# Shaping a helical minibinder against a DUF2487 protein

The target, a DUF2487 domain-containing protein from Bacillaceae: MKWIPQDIEMYLKSKEYVDTAVIPLLPVTFTGDMKQAASMAEFVTLLSYQMERQFKGRLLMLPGFSYLKSDTAHDEHLEELKKWESAILESGFRHVFYLTSDSGWKMAEGELGGSLLWLPSLPLEHMDETYRNSVLEDQVKQLLNLFVQKWQAGE

The starting binder, 70 residues long: GPMTEDELIDLIFRLRARKFDVMKKLVKARNNPSSSGAEIARLEAAIDALQDMADATEDELNRAIRRRAQ

Predicted complex (target, then binder):
């Protein structure tokens, strides 16, 4: 399910099926390596499209959470993410996932109730479209164990 | 007669729920050293077939929505 009016109309008619929300975490910087941050954001964005495609019907892919990437932990962003998480859970979702390639979020995993999906970014700009889509599809298939484990633990 | 938009939505969600049931079986099979490659391939093919059926049903829903909007 995407954050678009038609998908939300379908979701509202079948809420019992859609128990999982995913927040893509999109780094932005103007003081560090801008190209690296853009590459991470592109990877997370394209991976989120493939993830939404493979988990349609159970998962709501939320709009990306854009943040100013620093060299330190992301403490200033945690309070806002906790507000998002609370709103999502209060709406009736059972599982919240955060999708990122930024290792700065690993230190924050214990502060969040949801699960962190961290993957190293891949150099997608050097891949043709067919190869890129195949690689992203395989990354999502490798995440399947983590989703099933989390879904079964909540049963 | 043809399926309503609400009937198409219900079918889409039922097909996708079935796909998730098969995905659980696939994870179990991949984690079991006694599972055959043939069993894993059969589960993967079933997932792909259910995804294709749900996508085709969603395409039908999208056509029905477009006709209603005209």
């Amino acid at each position: 399910m995407k954050w678009i009016p038609q998908d939300i109309e379908m979701y509202l008619k079948s809420k019992e099926y859609v128990d999982t929300a995913v927040i893509p975490l999109l780094p932005v910087t103007f003081t560090g390596d801008m190209k690296q941050a853009a590459s991470m954001a592109e990877f997370v964005t394209l991976l989120s499209y493939q993830m939404e495609r493979q988990f349609k019907g159970r998962l709501l892919m939320l709009p990306g959470f854009s943040y100013l990437k620093s060299d330190t932990a992301h403490d200033e962003h945690l309070e806002e993410l906790k507000k998002w998480e609370s709103a999502i859970l209060e709406s009736g979702f059972r599982h919240v996932f955060y999708l990122t390639s930024d290792s700065g979020w690993k230190m924050a995993e214990g502060e969040l109730g949801g699960s962190l999906l961290w993957l190293p970014s891949l150099p997608l700009e050097h891949m043709d479209e067919t190869y890129r889509n195949s690689v992203l599809e395989d990354q999502v298939k490798q995440l399947l164990n983590l989703f099933v484990q989390k879904w079964q633990a909540g049963e | 007669g043809p399926m309503t938009e609400d009937e198409l939505i219900d079918l889409i969600f039922r097909l996708r729920a079935r796909k998730f049931d098969v995905m659980k079986k696939l994870v179990k099979a991949r984690n079991n050293p006694s599972s055959s490659g043939a069993e894993i391939a059969r589960l993967e093919a079933a997932i792909d077939a259910l995804q294709d059926m749900a996508d085709a049903t969603e395409d039908e829903l999208n056509r029905a929505i477009r006709r209603r909007a005209q």

The site on the target includes a stretch from Q6 to V18, a segment from R53 to R58 that runs from a helix into a loop, and a C-terminal patch from L144 to E155. The binder meets it with two helices. All structures and outcomes here are computed rather than measured, so the effects on binding may be mistaken.

Each mutant is made from, and compared with, the working design: the best so far, initially the starting binder.

## Helix 1 opposite target M10 and Y17

Binder F13 nestles among target M1, M10, S14, Y17, V18 and G57, while binder K19 hydrogen-bonds to the backbone of target Q54. Is binding preserved, improved or reduced following F13Y/K19L?

Result: Greatly reduced, in the prediction. No reliable bound arrangement emerges. Tyrosine may push a hydroxyl into a snug pocket, and a leucine side chain cannot hydrogen-bond, but the effects of the two swaps cannot be separated.

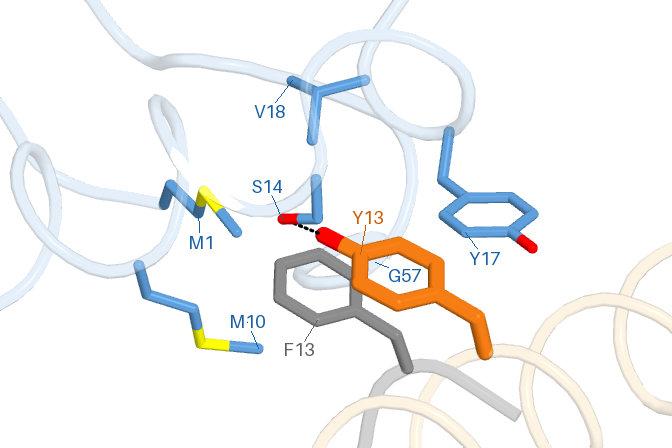
F13Y, with the old side chain in gray, the new in orange, and target M1, M10, S14, Y17, V18 and G57 in blue. Each close-up shows one of several predicted models, with close polar atoms joined by dashes; the discussion ignores those that don't recur across predictions.

Binder A17 rests against target Y17. What is the net effect of A17L on binding?

Result: A predicted net loss. Leucine still meets target Y17, but binder I12 and L61 leave target M10, and binder I65 leaves target Q6. The larger side chain probably props the surfaces apart.

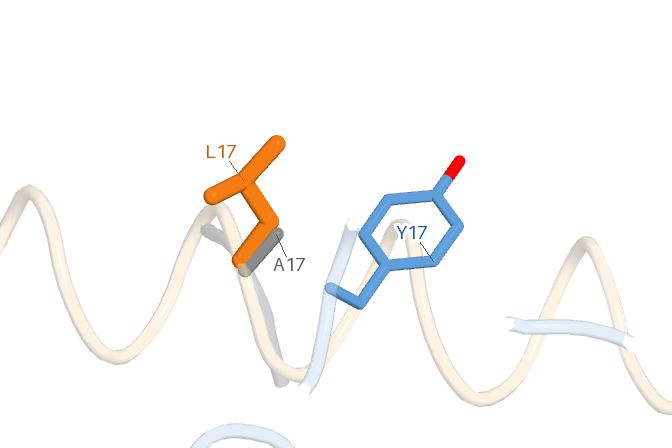
A17L beside target Y17.

Binder I12 lies against target M10, and binder R14 grazes target Y17. Does I12Y/R14L strengthen binding?

Result: No, predicted binding weakens. Both new residues keep the old partners, but binder F20 loses target G57, and binder R16 no longer holds its charge near target K56. The bulky tyrosine may shift the helix, though either swap could be responsible.

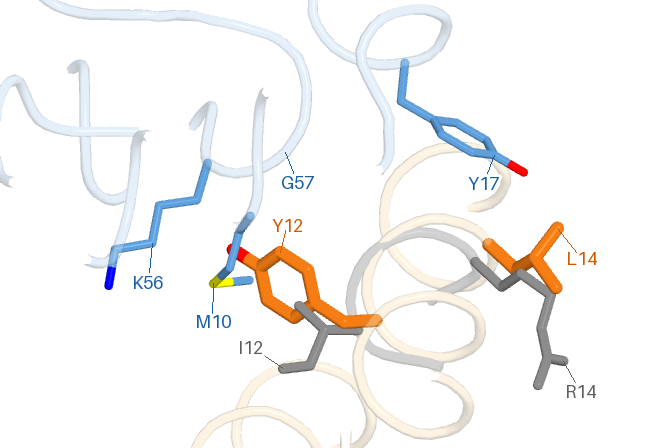
I12Y/R14L with target M10, Y17, K56 and G57.

The ring of binder F13 spans the pocket between target M1, M10, Y17 and G57. Is binding preserved, improved or reduced following F13L?

Result: Reduced, as modelled. Leucine reaches only target S14 and Y17, and the salt bridge from binder D6 to target K13 is among the neighbouring contacts lost. A shorter, branched side chain seems to underfill the pocket.

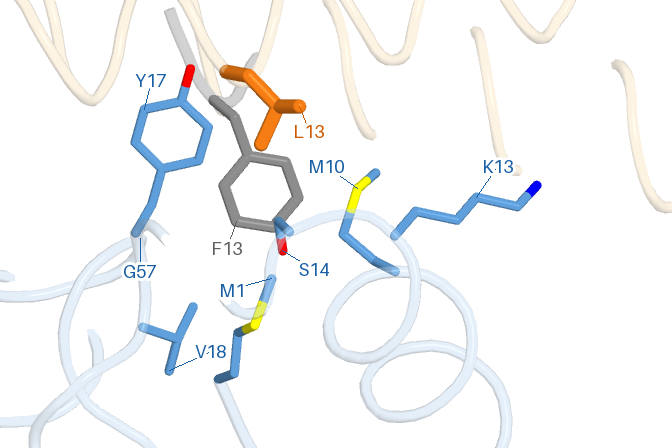
F13L among target M1, M10, K13, S14, Y17, V18 and G57.

## The target segment around K56

Binder R16 lies along target K56 and G57, with its positive charge near the lysine's. What is the net effect of R16F?

Result: A net gain in predicted binding, and this mutant becomes the working design. Phenylalanine covers the same target residues, although binder F20 slips off target K56. The likely benefit is that the ring lies against the lysine's hydrocarbon stem and the glycine backbone without charge repulsion.

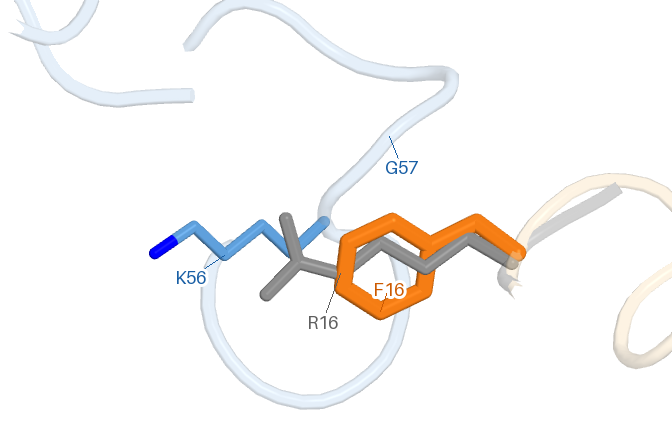
R16F against target K56 and G57.

Binder K19 donates a hydrogen bond to the backbone of target Q54, and binder Q51 skims target R53. Does K19D/Q51D strengthen binding?

Result: No, binding is expected to weaken. Binder D19 only brushes target Q54, binder D51 finds no steady partner, and binder M23 and V27 lose target L144. Aspartate is short and cannot donate to a backbone carbonyl, a plausible cause, though Q51D may contribute.

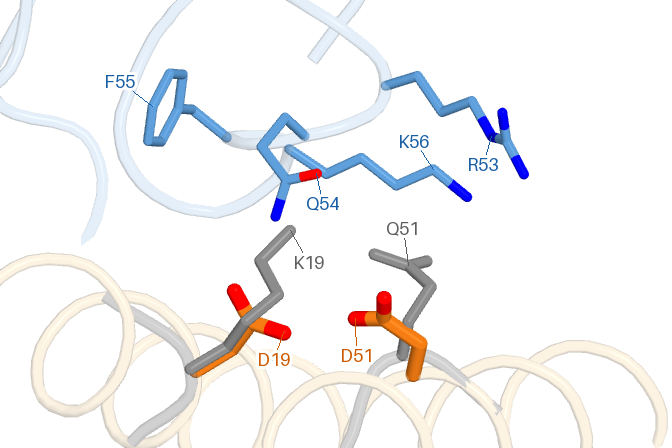
K19D/Q51D with target R53, Q54, F55 and K56.

## The pocket beside target Y17 and the edges of the site

With F16 now nearby, binder F13 still touches target M1, M10, S14, Y17, V18 and G57. Is binding preserved, improved or reduced following F13L in this setting?

Result: Predicted binding is again reduced. Leucine keeps only target M10 and S14, and binder A17 loses target Y17. Binder Q51 and D55 pick up polar contacts with target R53, apparently too little to offset a poorly filled pocket.

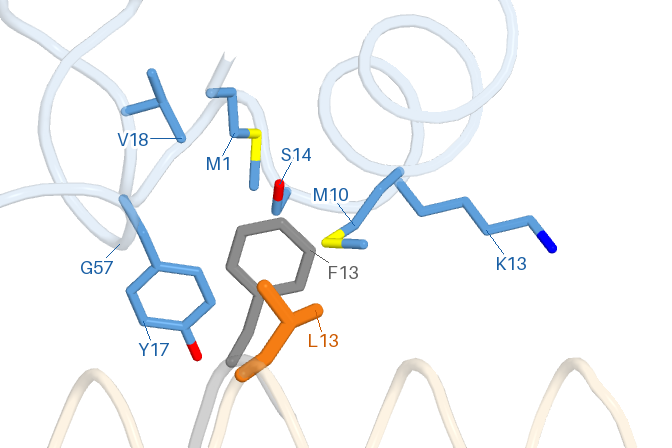
F13L surrounded by target M1, M10, K13, S14, Y17, V18 and G57.

Binder F13 extends as far as target M1 and G57. What is the net effect of F13M?

Result: No net effect is predicted, and F13 stays. Methionine touches target M1, S14, Y17 and G57, although binder I12 and L61 lose target M10. Its long, flexible chain reaches target M1 and G57 where leucine does not, suggesting that reach matters more than aromaticity.

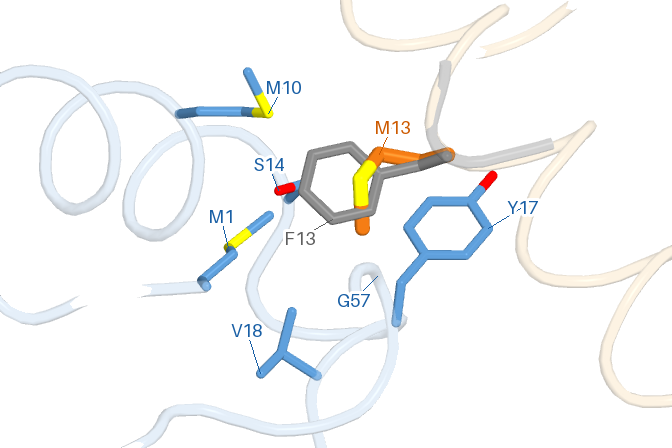
F13M among target M1, M10, S14, Y17, V18 and G57.

Binder D10 makes glancing contact with target Y17. Does D10E strengthen binding?

Result: No, computed binding stays about the same, and the swap is left behind. The longer glutamate lies against target Y17 and hydrogen-bonds to it, but also approaches the negative charge of target E16. These effects may cancel.

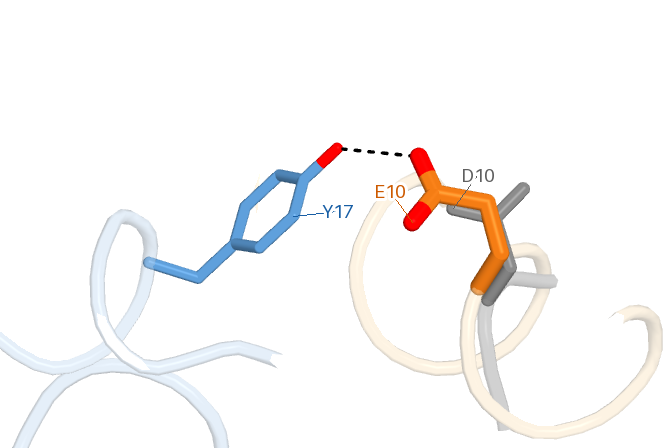
D10E next to target Y17.

In the working design, binder R30 just reaches target L144, and binder I65 only grazes target Q6. Is binding preserved, improved or reduced following R30L/I65H?

Result: Preserved, by prediction, and neither swap is kept. Binder L30 has no lasting contact, while binder H65 brushes target Q6 and E9. Both positions seem too peripheral for these swaps to matter.

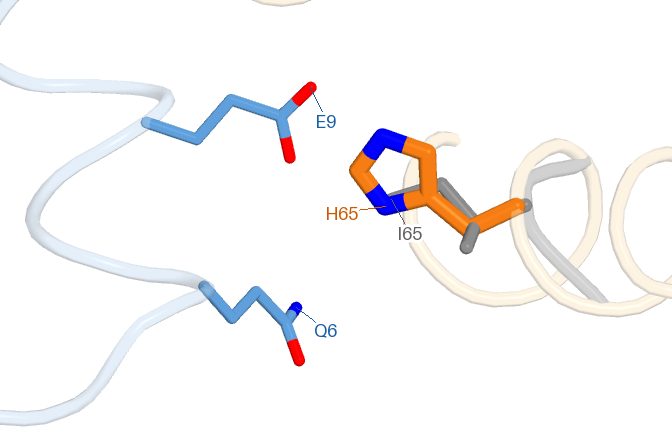
I65H near target Q6 and E9.

Binder F13 occupies its pocket, with binder R14 at the fringe of target Y17. What is the net effect of F13I/R14L?

Result: A net loss in modelled binding. Isoleucine meets target K13, S14 and Y17 but misses the rest of the pocket, and binder L14 makes no steady contact. Short reach is again the likely problem, although R14L is never tested alone.

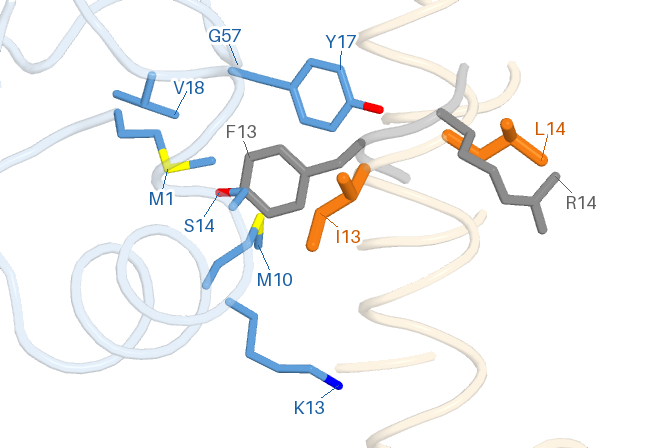
F13I/R14L with target M1, M10, K13, S14, Y17, V18 and G57.

Binder K24 forms a salt bridge with target E155. Does K24R strengthen binding?

Result: No, predicted binding is about the same, so K24 remains. Arginine gives up the bridge and leans on target Q152. Surface salt bridges compete with water, which may make this one easy to replace.

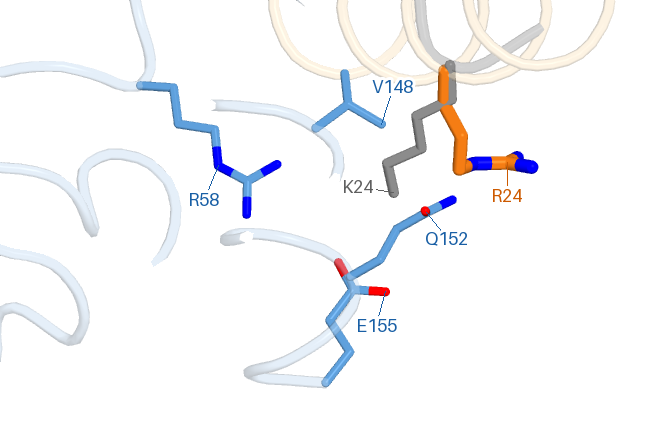
K24R with target R58, V148, Q152 and E155.

Binder D6 pairs with the charge of target K13, while binder F13 fills the adjacent pocket. Is binding preserved, improved or reduced following D6N/F13I?

Result: Sharply reduced, as computed. Binder N6 holds target K13 by a hydrogen bond alone, and isoleucine touches only target S14 and Y17. Binder D55 gains a salt bridge to target R53, but binder D48 nears the like-charged target E137. Losing the original charge pair may compound the poor pocket fit, though neither swap is isolated.

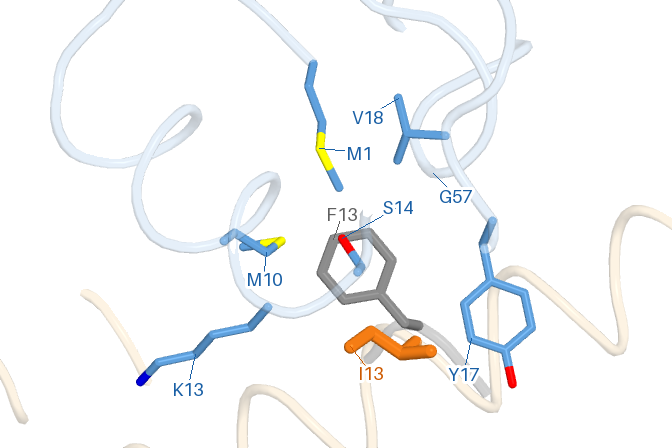
F13I amid target M1, M10, K13, S14, Y17, V18 and G57.

## Helix 2 opposite target M10 and R53

Binder Q51 lightly touches target R53, and binder L61 sits against target M10. What is the net effect of Q51H/L61Y?

Result: A predicted net gain, and both swaps join R16F in the working design. Histidine still only skims target R53, and tyrosine stays on target M10. Binder R68 gains a salt bridge to target E9 and binder F20 regains target K56, although binder E5 also approaches the negative charge of target E9. The larger ring may seat helix 2 more favorably, but the credit belongs to the pair.

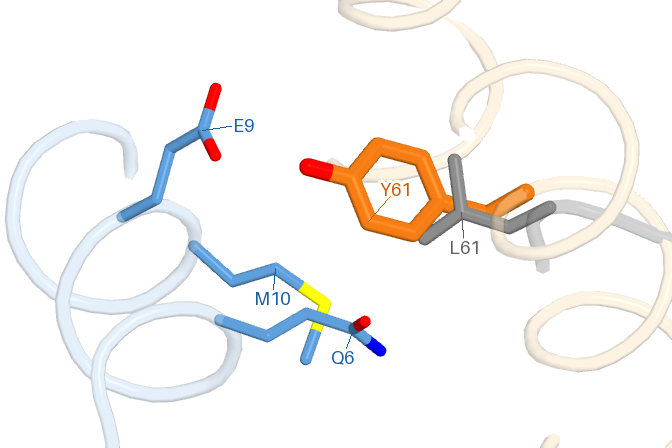
L61Y with target Q6, E9 and M10.

## Helix 1 opposite target Q54 and the C-terminal patch

Binder K24 pairs with target E155, whereas binder K28 has no regular partner. Does K24D/K28N strengthen binding?

Result: No, binding is expected to stay about level, and the working design is unchanged. Binder D24 rests on target Q152 and hydrogen-bonds to it, while binder N28 grazes the same residue. Tolerance of a reversed charge suggests that the salt bridge is dispensable.

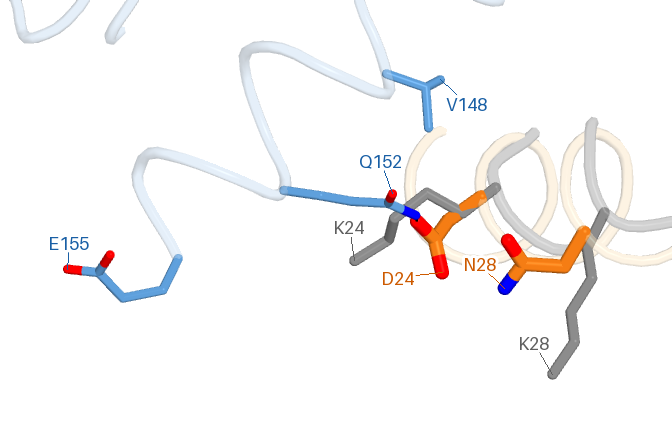
K24D/K28N beside target V148, Q152 and E155.

The amino group of binder K19 bonds to the backbone of target Q54. Is binding preserved, improved or reduced following K19W?

Result: Predicted binding is greatly reduced. Tryptophan lies against target Q54 without the hydrogen bond. Binder F20 loses target K56 and G57, and binder A17 loses target Y17, while binder D55 gains a salt bridge to target K56. The lysine probably anchors helix 1, which also fits the losses in the mutants containing K19L and K19D.

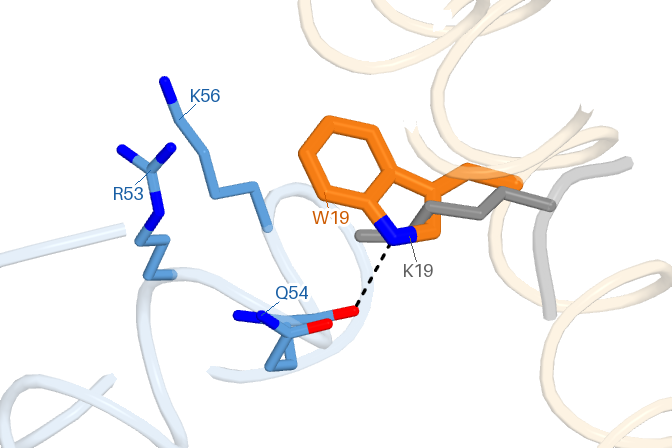
K19W near target R53, Q54 and K56.

Binder I12 contacts target M10, and binder K24 bridges to target E155. What is the net effect of I12V/K24R?

Result: No net effect on modelled binding, and neither swap is adopted. Valine still reaches target M10, and arginine trades the bridge for contact with target V148 and Q152. Binder D55 pairs with target K56 and binder E58 meets target M10, perhaps making up for anything lost.

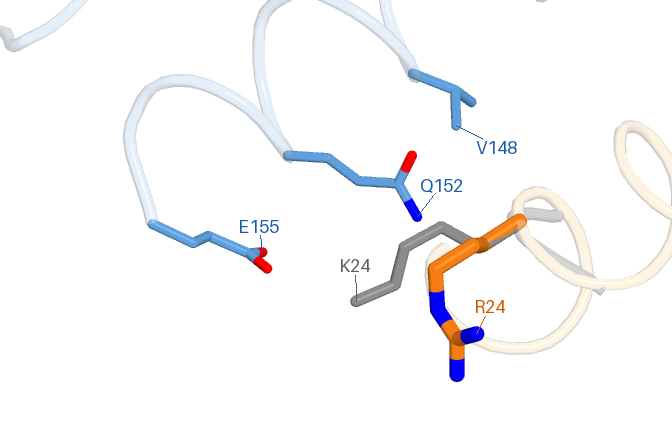
K24R alongside target V148, Q152 and E155.

## The whole interface

The best design overall carries R16F/Q51H/L61Y. Its interface is confidently modelled, and it is predicted to bind better than the starting binder.

Its sequence: GPMTEDELIDLIFRLFARKFDVMKKLVKARNNPSSSGAEIARLEAAIDALHDMADATEDEYNRAIRRRAQ

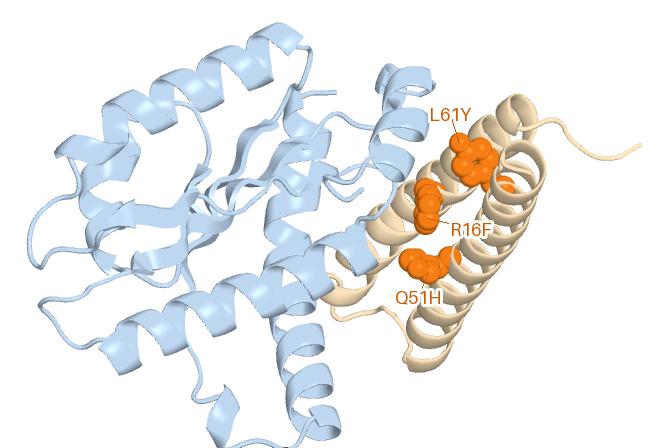
The final complex, with the target in pale blue, the binder in pale orange and the side chains of R16F/Q51H/L61Y as orange spheres.

The predictions favor an interface carried mainly by binder helix 1. Position 13 needs a nonpolar side chain that reaches target M1 and G57, either phenylalanine or, about equally, methionine. Binder position 16 does better with phenylalanine than arginine beside target K56, position 17 suits a small alanine, and position 19 favors lysine for its bond to the backbone of target Q54. Binder F20, M23 and V27 cover the target surface around F55, L144, V148 and W151, though no mutant tests them.

On binder helix 2, the predictions favor H51 together with Y61, the tyrosine resting on target M10. Keeping binder D6 opposite target K13 looks prudent, while binder positions 10, 24, 28, 30 and 65 accept the swaps tried without gain. The changes to avoid, on these predictions, are short branched side chains at binder position 13, extra bulk at 17, a positive charge at 16, and loss of the hydrogen-bonding lysine at 19.